Engineer: The starting design is a nanobody against the plasmid stabilization protein ParE from Myxococcia.

Nanobody: QVQLVESGGGLVQAGGSLRLSCAASGFTSDVWRMEWYRQAPGKEREGVAAISSDGHGTRYADSVKGRFTISRDNAKNTVYLQMNSLKPEDTAVYYCNVIVQGRDEPLQDYWGQGTQVTVSA

Target: MIHLELHPGAAQEVDAIIDWYEDQREGLGAEFLAQLRRDLQSITENPRTNPPWPGARTRALDVRRFIMERFPFVLPYVMREDLVVVLAIAHVRRRPGYWLERAKPPRRR

Predicted starting complex, target first:
Amino acid sequence: MIHLELHPGAAQEVDAIIDWYEDQREGLGAEFLAQLRRDLQSITENPRTNPPWPGARTRALDVRRFIMERFPFVLPYVMREDLVVVLAIAHVRRRPGYWLERAKPPRRR
Amino acid sequence: QVQLVESGGGLVQAGGSLRLSCAASGFTSDVWRMEWYRQAPGKEREGVAAISSDGHGTRYADSVKGRFTISRDNAKNTVYLQMNSLKPEDTAVYYCNVIVQGRDEPLQDYWGQGTQVTVSA
Repeated sequence: MIHLELHPGAAQEVDAIIDWYEDQREGLGAEFLAQLRRDLQSITENPRTNPPWPGARTRALDVRRFIMERFPFVLPYVMREDLVVVLAIAHVRRRPGYWLERAKPPRRR
Repeated sequence: QVQLVESGGGLVQAGGSLRLSCAASGFTSDVWRMEWYRQAPGKEREGVAAISSDGHGTRYADSVKGRFTISRDNAKNTVYLQMNSLKPEDTAVYYCNVIVQGRDEPLQDYWGQGTQVTVSA
């Protein structure tokens, strides 16, 4: 069974994005969250079908990307066995790869 | 098994105050946000107040601005709604809704059972 989690940085980004959209229009953050939930489910259903993130370092880390529907965000993620870790909710205008350090496995438990 | 327990509801005269609590347990993520909703008889459920996971983002419905204050105590995993200057139109069942981020089944929302607030004229 495929499990999914958000890296803590991605979780904080979700929180900030919801607040930003609610400041623009009441209810828009809720629409963003609903779309994000659908997109995360889509990743979980077929995690190996999404294209790799271009670039030598991201390919070496096997980072894949999912382009969010209706909102200008891209979801870089990695797989660790049956776990999908979404590294970021990255706005398309942000510097690509700012989340790369998040792709490293967590240090010892 | 996330559990949410609301408390602090009751009967109060107009102009009075109540403090609602929502204690959350059963999750390990430090990133979670909460909203208070209310539903009066015959009306649709409406958002009342929201607070972000770090406590910096607070938002209020226009009908409660200046009277209600949302706050959180992350050491107790508890969010509060201080309701002052209560009016009869604040009468409703108040619900907490928690969105847990970053763990298995991220962005799942959970609802409490609700606590009745009744404001008499």

How does it sit?

Analyst: Every structure and binding outcome here comes from computation rather than experiment. Numbering is sequential along each chain, not by antibody convention.

The binder's Arg33 in CDR1 and Arg59 in CDR2 form salt bridges along an acidic target helix carrying Asp15, Asp19 and Asp23. In CDR3, Pro106 rests on target Leu4, Leu107 lies against target Leu6, Leu33, Leu36 and Arg37, and Asp109 pairs with that arginine.

Engineer: Would Asp109Leu be expected to raise or lower binding?

Analyst: Lower it sharply, most likely. Leucine cannot form the salt bridge to target Arg37, and the variant has no reliable pose, which suggests that this charge pair helps anchor CDR3.

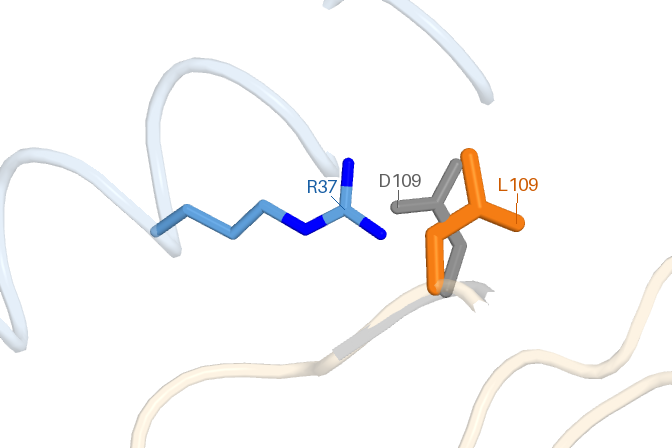
Asp109Leu is overlaid on the earlier pose by target Arg37, with the old side chain gray, the new one orange and the target blue. Each close-up shows one of several predicted models, with close polar atoms joined by dashes; the text goes by what most predictions agree on, which may be fewer bonds.

Engineer: True or false: Arg103Met, in CDR3, would cost some predicted binding.

Analyst: True, binding is predicted to fall. Arginine only grazes target Leu4 and Glu5, and the methionine variant cannot be placed with confidence, so the contacts don't explain the loss.

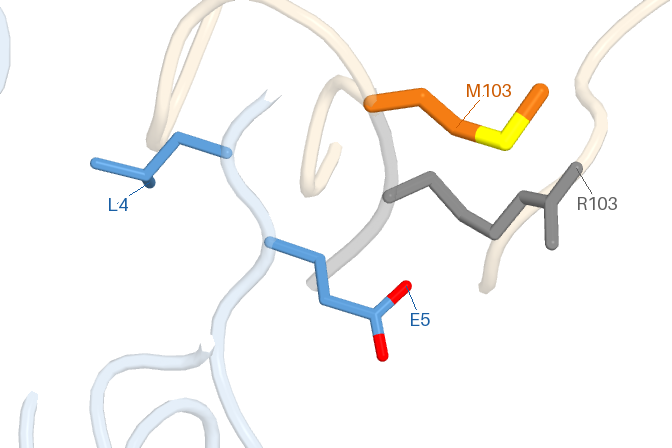
Arg103Met is overlaid on the earlier pose by target Leu4 and Glu5.

Engineer: Is the Ser53His variant, changed in CDR2, predicted to be a stronger binder?

Analyst: No, it is expected to bind about as well. The side-chain hydrogen bond to target Asp15 goes, while the backbone one stays. New CDR3 bonds to target His3 and Leu6 may compensate. The starting sequence remains the working design.

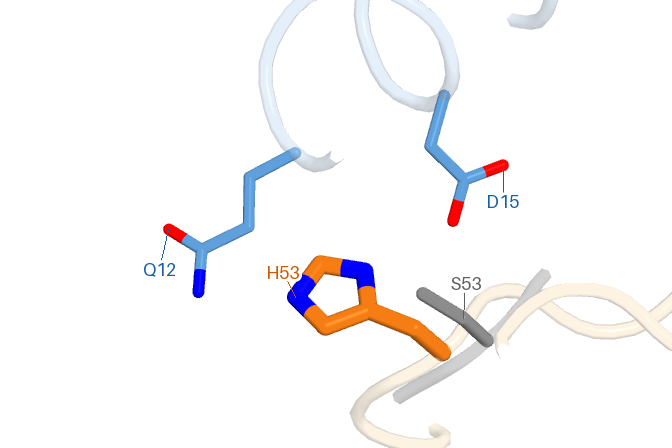
Ser53His is shown with target Gln12 and Asp15.

Engineer: Would Ser52His, next door, be expected to raise or lower binding?

Analyst: Raise it greatly, most likely. Serine hardly reaches target Asp15 and Asp19, whereas histidine lies against both and hydrogen-bonds to Asp19. The larger polar ring seems to fill a gap, although binder Arg59 loses its salt bridge to Asp19. This becomes the working design.

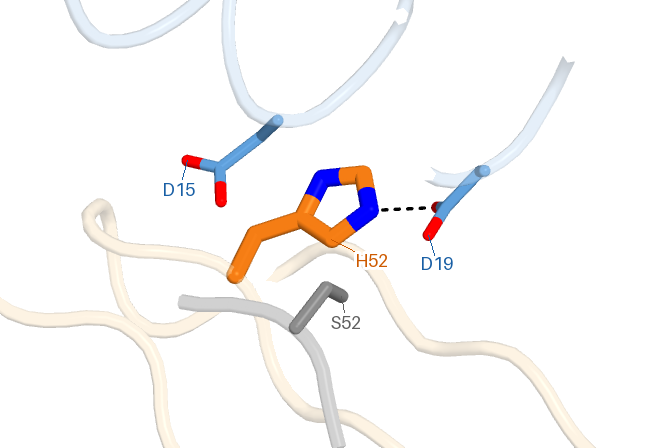
Ser52His is shown with target Asp15 and Asp19.

Engineer: True or false: Arg103Gly + Asp104Arg would be expected to cost some binding.

Analyst: False; it gains predicted binding, and both substitutions are kept. Before this step, Arg103 touches target His3 and Leu83 and pairs with Glu5, while Asp104 hydrogen-bonds to target His3. Afterwards Gly103 makes little contact, and Arg104 takes over at His3 and Glu5. Binder Gln101 also gains bonds to target Ala11 and Asp15. Neither substitution can be credited alone.

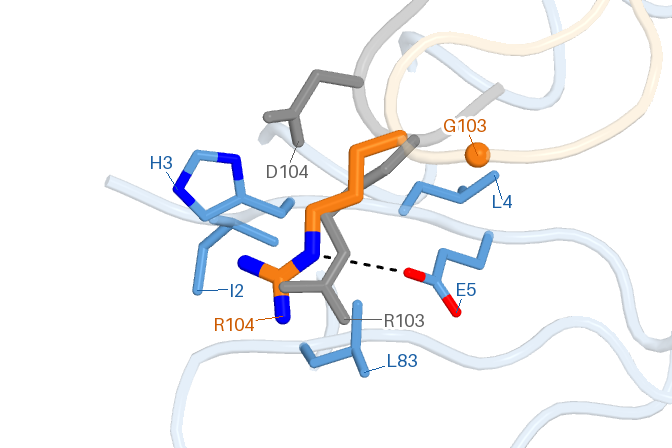
Arg103Gly + Asp104Arg is shown with target His3, Leu4, Glu5 and Leu83.

Engineer: Is the Ser53Asn variant expected to be a stronger binder?

Analyst: No, it is modelled as far weaker. Serine holds target Asp15 through both backbone and side chain, but asparagine finds no lasting contact and the pose shifts. Histidine kept the backbone bond and was tolerated, so that bond may be the important one.

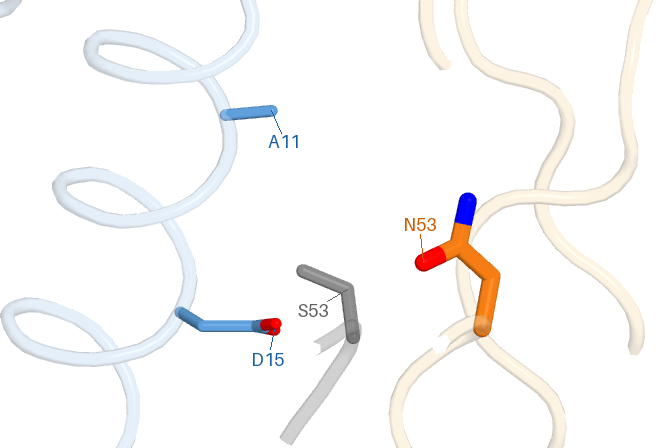
Ser53Asn is shown with target Ala11 and Asp15.

Engineer: Would Ile99Leu + Leu107Pro, both in CDR3, be expected to raise or lower binding?

Analyst: Lower it steeply, by the prediction, leaving no dependable pose. Ile99 only brushes target Leu33, while Leu107 nestles against target Leu33, Leu36 and Arg37 and bonds to that arginine through its backbone. Proline could spoil both packing and backbone geometry, but this step doesn't separate the substitutions.

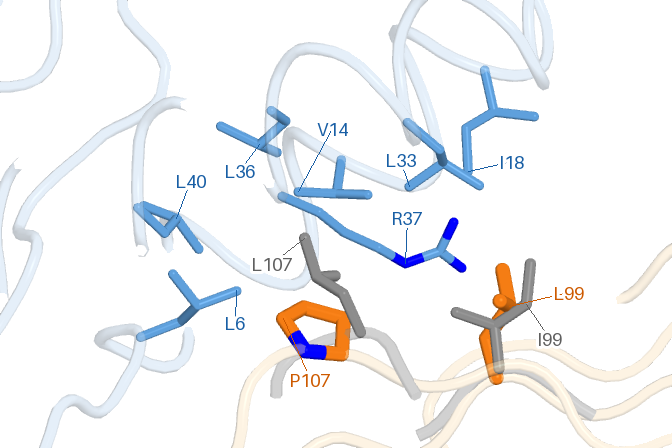
Ile99Leu + Leu107Pro is overlaid on the earlier pose by target Leu33, Leu36 and Arg37.

Engineer: True or false: Arg104His would cost some computed binding.

Analyst: True, a large loss is predicted, with no trustworthy pose. Arginine lies on target His3 and forms a salt bridge with Glu5. Histidine is shorter and mostly uncharged, so it probably cannot stand in.

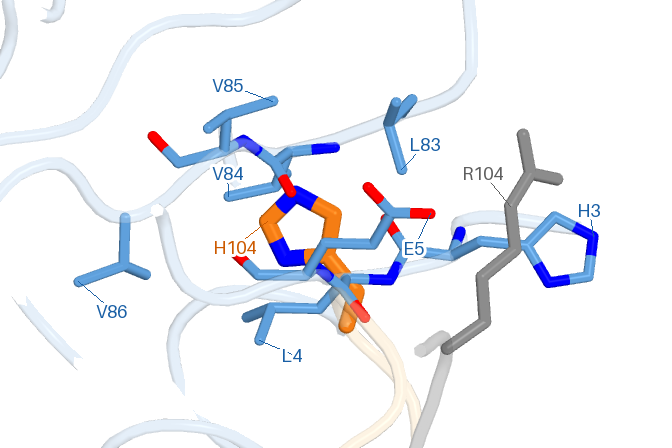
Arg104His is overlaid on the earlier pose by target His3, Leu4 and Glu5.

Engineer: Is Asp109Leu expected to make the current working design a stronger binder?

Analyst: No, it is again predicted to be far weaker, and cannot be placed reliably. The gains elsewhere apparently don't make the salt bridge to target Arg37 dispensable.

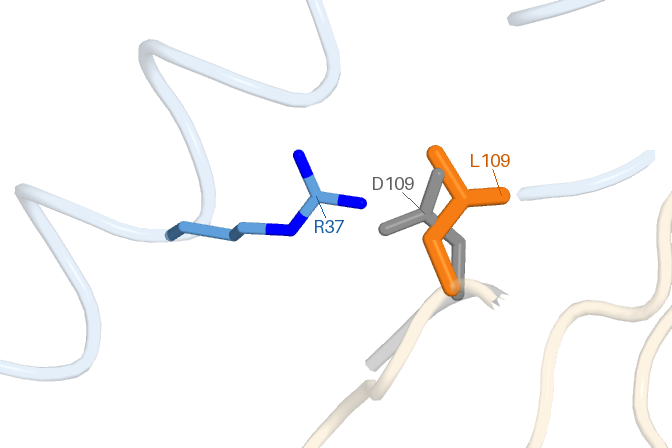
Asp109Leu is overlaid on the earlier pose by target Arg37.

Engineer: Is Gln101Lys, in CDR3, predicted to raise or lower binding?

Analyst: Lower it greatly, most likely. Glutamine hydrogen-bonds to target Asp15 and the Ala11 backbone. Lysine makes a salt bridge with Asp15, but binder Arg33 and Ser53 each lose a hydrogen bond to that residue. The added charge may disturb an already busy site.

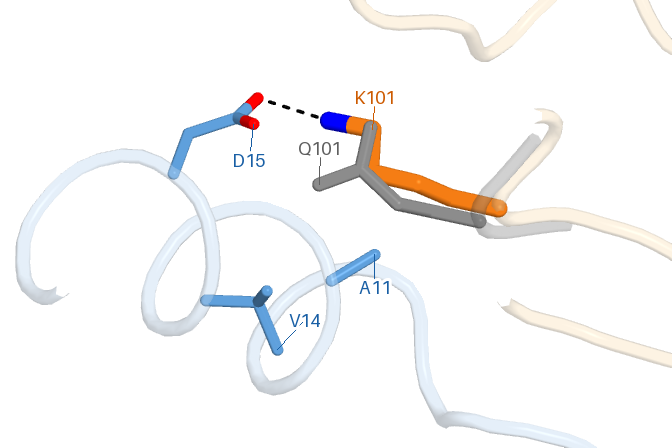
Gln101Lys is shown with target Ala11, Val14 and Asp15.

Engineer: True or false: His52Ser + Gln101Leu would cost some predicted binding.

Analyst: True, and the computed loss is large. Ser52 gives up target Asp19, and Leu101 trades hydrogen bonds for contact with target Leu6 and Ala11. The pose moves, and binder Arg104 leaves target Glu5. Undoing the helpful histidine probably contributes, so leucine's own effect is unclear.

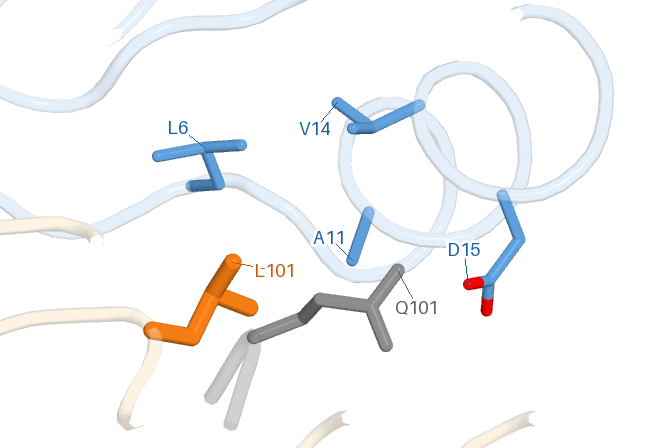
Gln101Leu is shown with target Leu6, Ala11, Val14 and Asp15.

Engineer: Is the Gln101Tyr variant modelled as a stronger binder?

Analyst: Yes, it is predicted to be stronger, and it becomes the working design. Tyrosine drops the bond to target Ala11 but spreads across Leu6, Ala11, Val14 and Asp15, still hydrogen-bonding to Asp15. A ring with a polar tip seems to suit this greasy patch with its acidic edge. Binder Gly103 also gains a backbone-to-backbone bond with target Leu4, and Arg104 moves from target Glu5 to Met1.

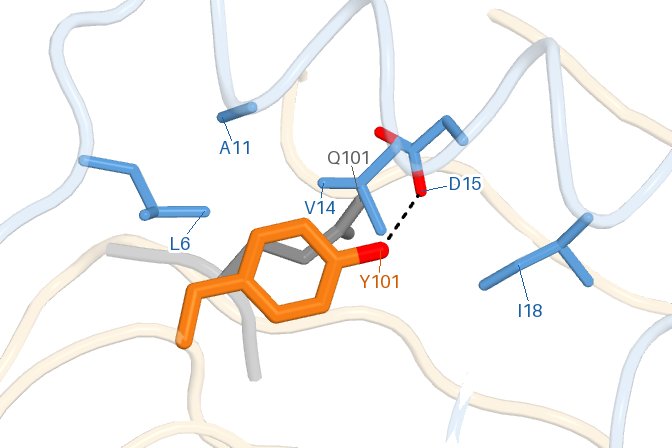
Gln101Tyr is shown with target Leu6, Ala11, Val14 and Asp15.

Engineer: Would Ser53Tyr be expected to raise or lower binding?

Analyst: Lower it, most likely. Tyrosine keeps the backbone bond to target Asp15, touches target Ala11 and Gln12, and bonds to the backbone of Pro8. Those additions apparently don't repay the loss of serine's side-chain bond to Asp15, though histidine lost it harmlessly, so the explanation is incomplete.

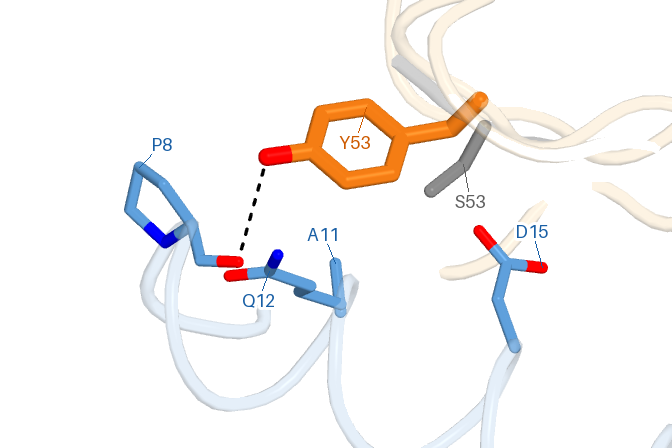
Ser53Tyr is shown with target Pro8, Ala11, Gln12 and Asp15.

Engineer: True or false: Tyr101Gln + Asp109Ser would cost some predicted binding.

Analyst: True, a heavy loss is expected, and no convincing pose emerges. This step removes both the tyrosine's packing and the charge facing target Arg37. Earlier steps suggest that both matter.

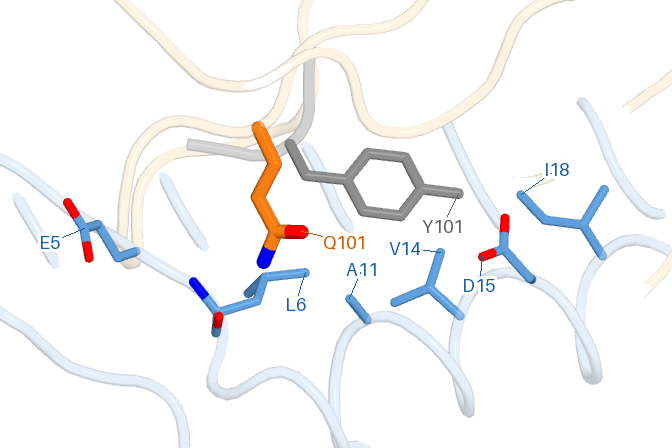
Tyr101Gln is overlaid on the earlier pose by target Leu6, Ala11, Val14 and Asp15.

Engineer: Is the Tyr101Val variant predicted to be a stronger binder?

Analyst: No, it is modelled as weaker. Valine still touches target Ala11 and Val14 but misses Leu6 and Asp15. The binder shifts, losing the links from His52 to target Asp19 and from Arg59 to target Asp23. Being hydrophobic seems insufficient here without reach or a polar tip.

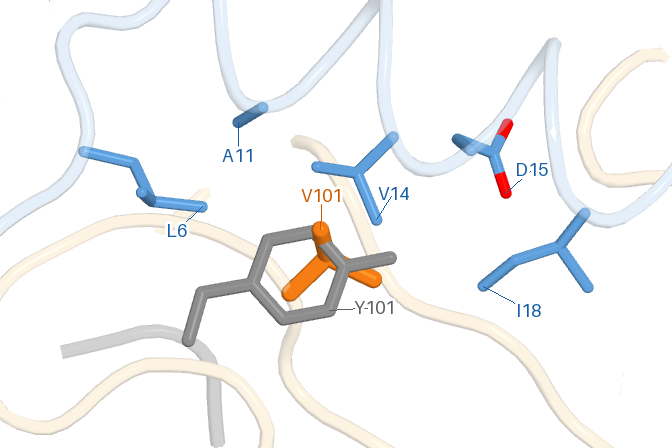
Tyr101Val is shown with target Leu6, Ala11, Val14 and Asp15.

Engineer: Is Arg104Ser + Pro106Arg predicted to raise or lower binding?

Analyst: Lower it sharply, most likely. Ser104 loses target Met1 and finds no stable partner. Arg106 abandons proline's contacts with target Leu4 and Leu40 and hydrogen-bonds to target Gln41, Thr44 and the Ile2 backbone. These polar bonds may be a poor exchange for packing, but either substitution could be responsible.

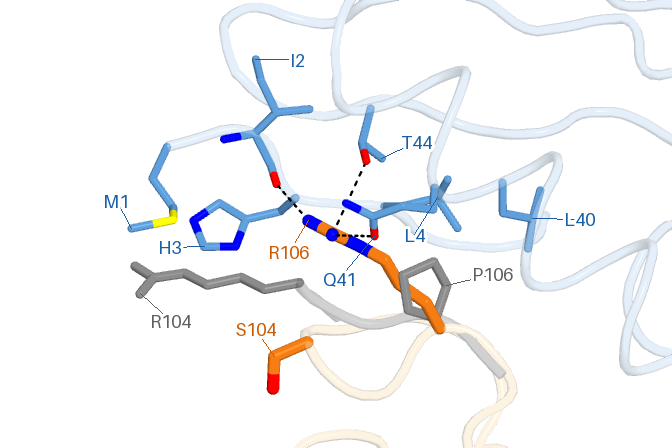
Arg104Ser + Pro106Arg is shown with target Met1, Ile2, Leu4, Leu40, Gln41 and Thr44.

Engineer: True or false: Leu107Tyr would be expected to cost some binding.

Analyst: True, predicted binding drops greatly. Tyrosine retains contact with target Leu33 and Arg37 but loses Leu36, Leu40 and the backbone bond to Arg37. The ring is probably too bulky to settle where leucine does.

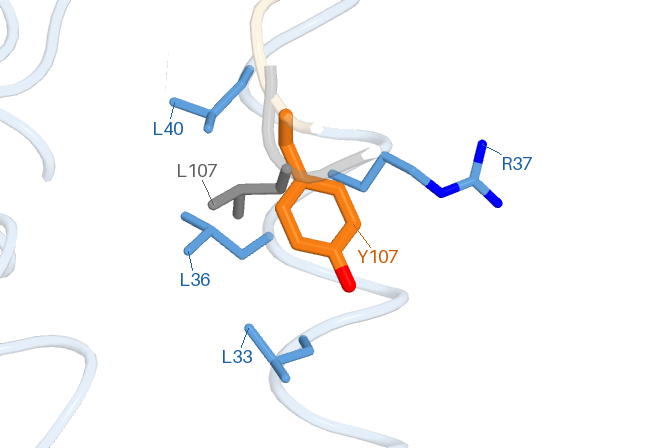
Leu107Tyr is shown with target Leu33, Leu36, Arg37 and Leu40.

Engineer: Where does that leave the design?

Analyst: The best overall carries Ser52His + Gln101Tyr + Arg103Gly + Asp104Arg. It has a confidently modelled interface and is predicted to bind far better than the start.

Final design: QVQLVESGGGLVQAGGSLRLSCAASGFTSDVWRMEWYRQAPGKEREGVAAIHSDGHGTRYADSVKGRFTISRDNAKNTVYLQMNSLKPEDTAVYYCNVIVYGGREPLQDYWGQGTQVTVSA

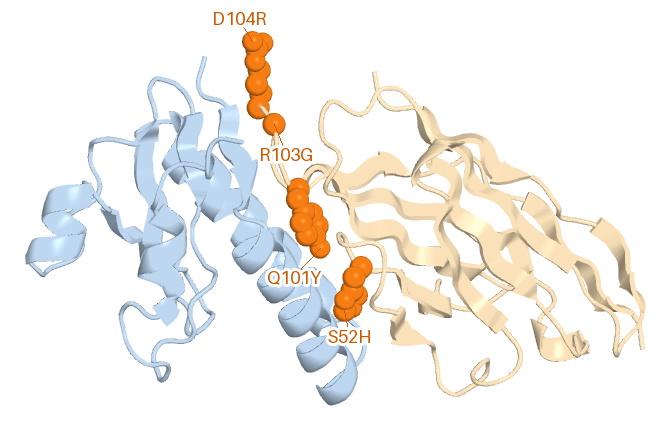
The final complex shows the target in pale blue, the binder in pale orange and the substituted side chains as orange spheres.

Engineer: What does this target want from a binder?

Analyst: The predictions favor a polar network along the target's acidic helix. Binder Arg33 and Arg59 supply positive charge, His52 reaches target Asp19, and a small Ser53 holds target Asp15. Binder position 101 does best with tyrosine, which covers the neighboring hydrophobic patch while bonding to Asp15.

Further along CDR3, they favor Gly103 with Arg104 beside the target's N-terminal strand, compact nonpolar Pro106 and Leu107 against the target's leucines, and an acidic Asp109 facing target Arg37.

They argue against removing that acid, placing lysine or valine at binder position 101, using asparagine or tyrosine at 53, putting methionine at 103 or histidine at 104, or enlarging 107 to tyrosine. New contacts are no guarantee of a predicted gain when established ones are lost.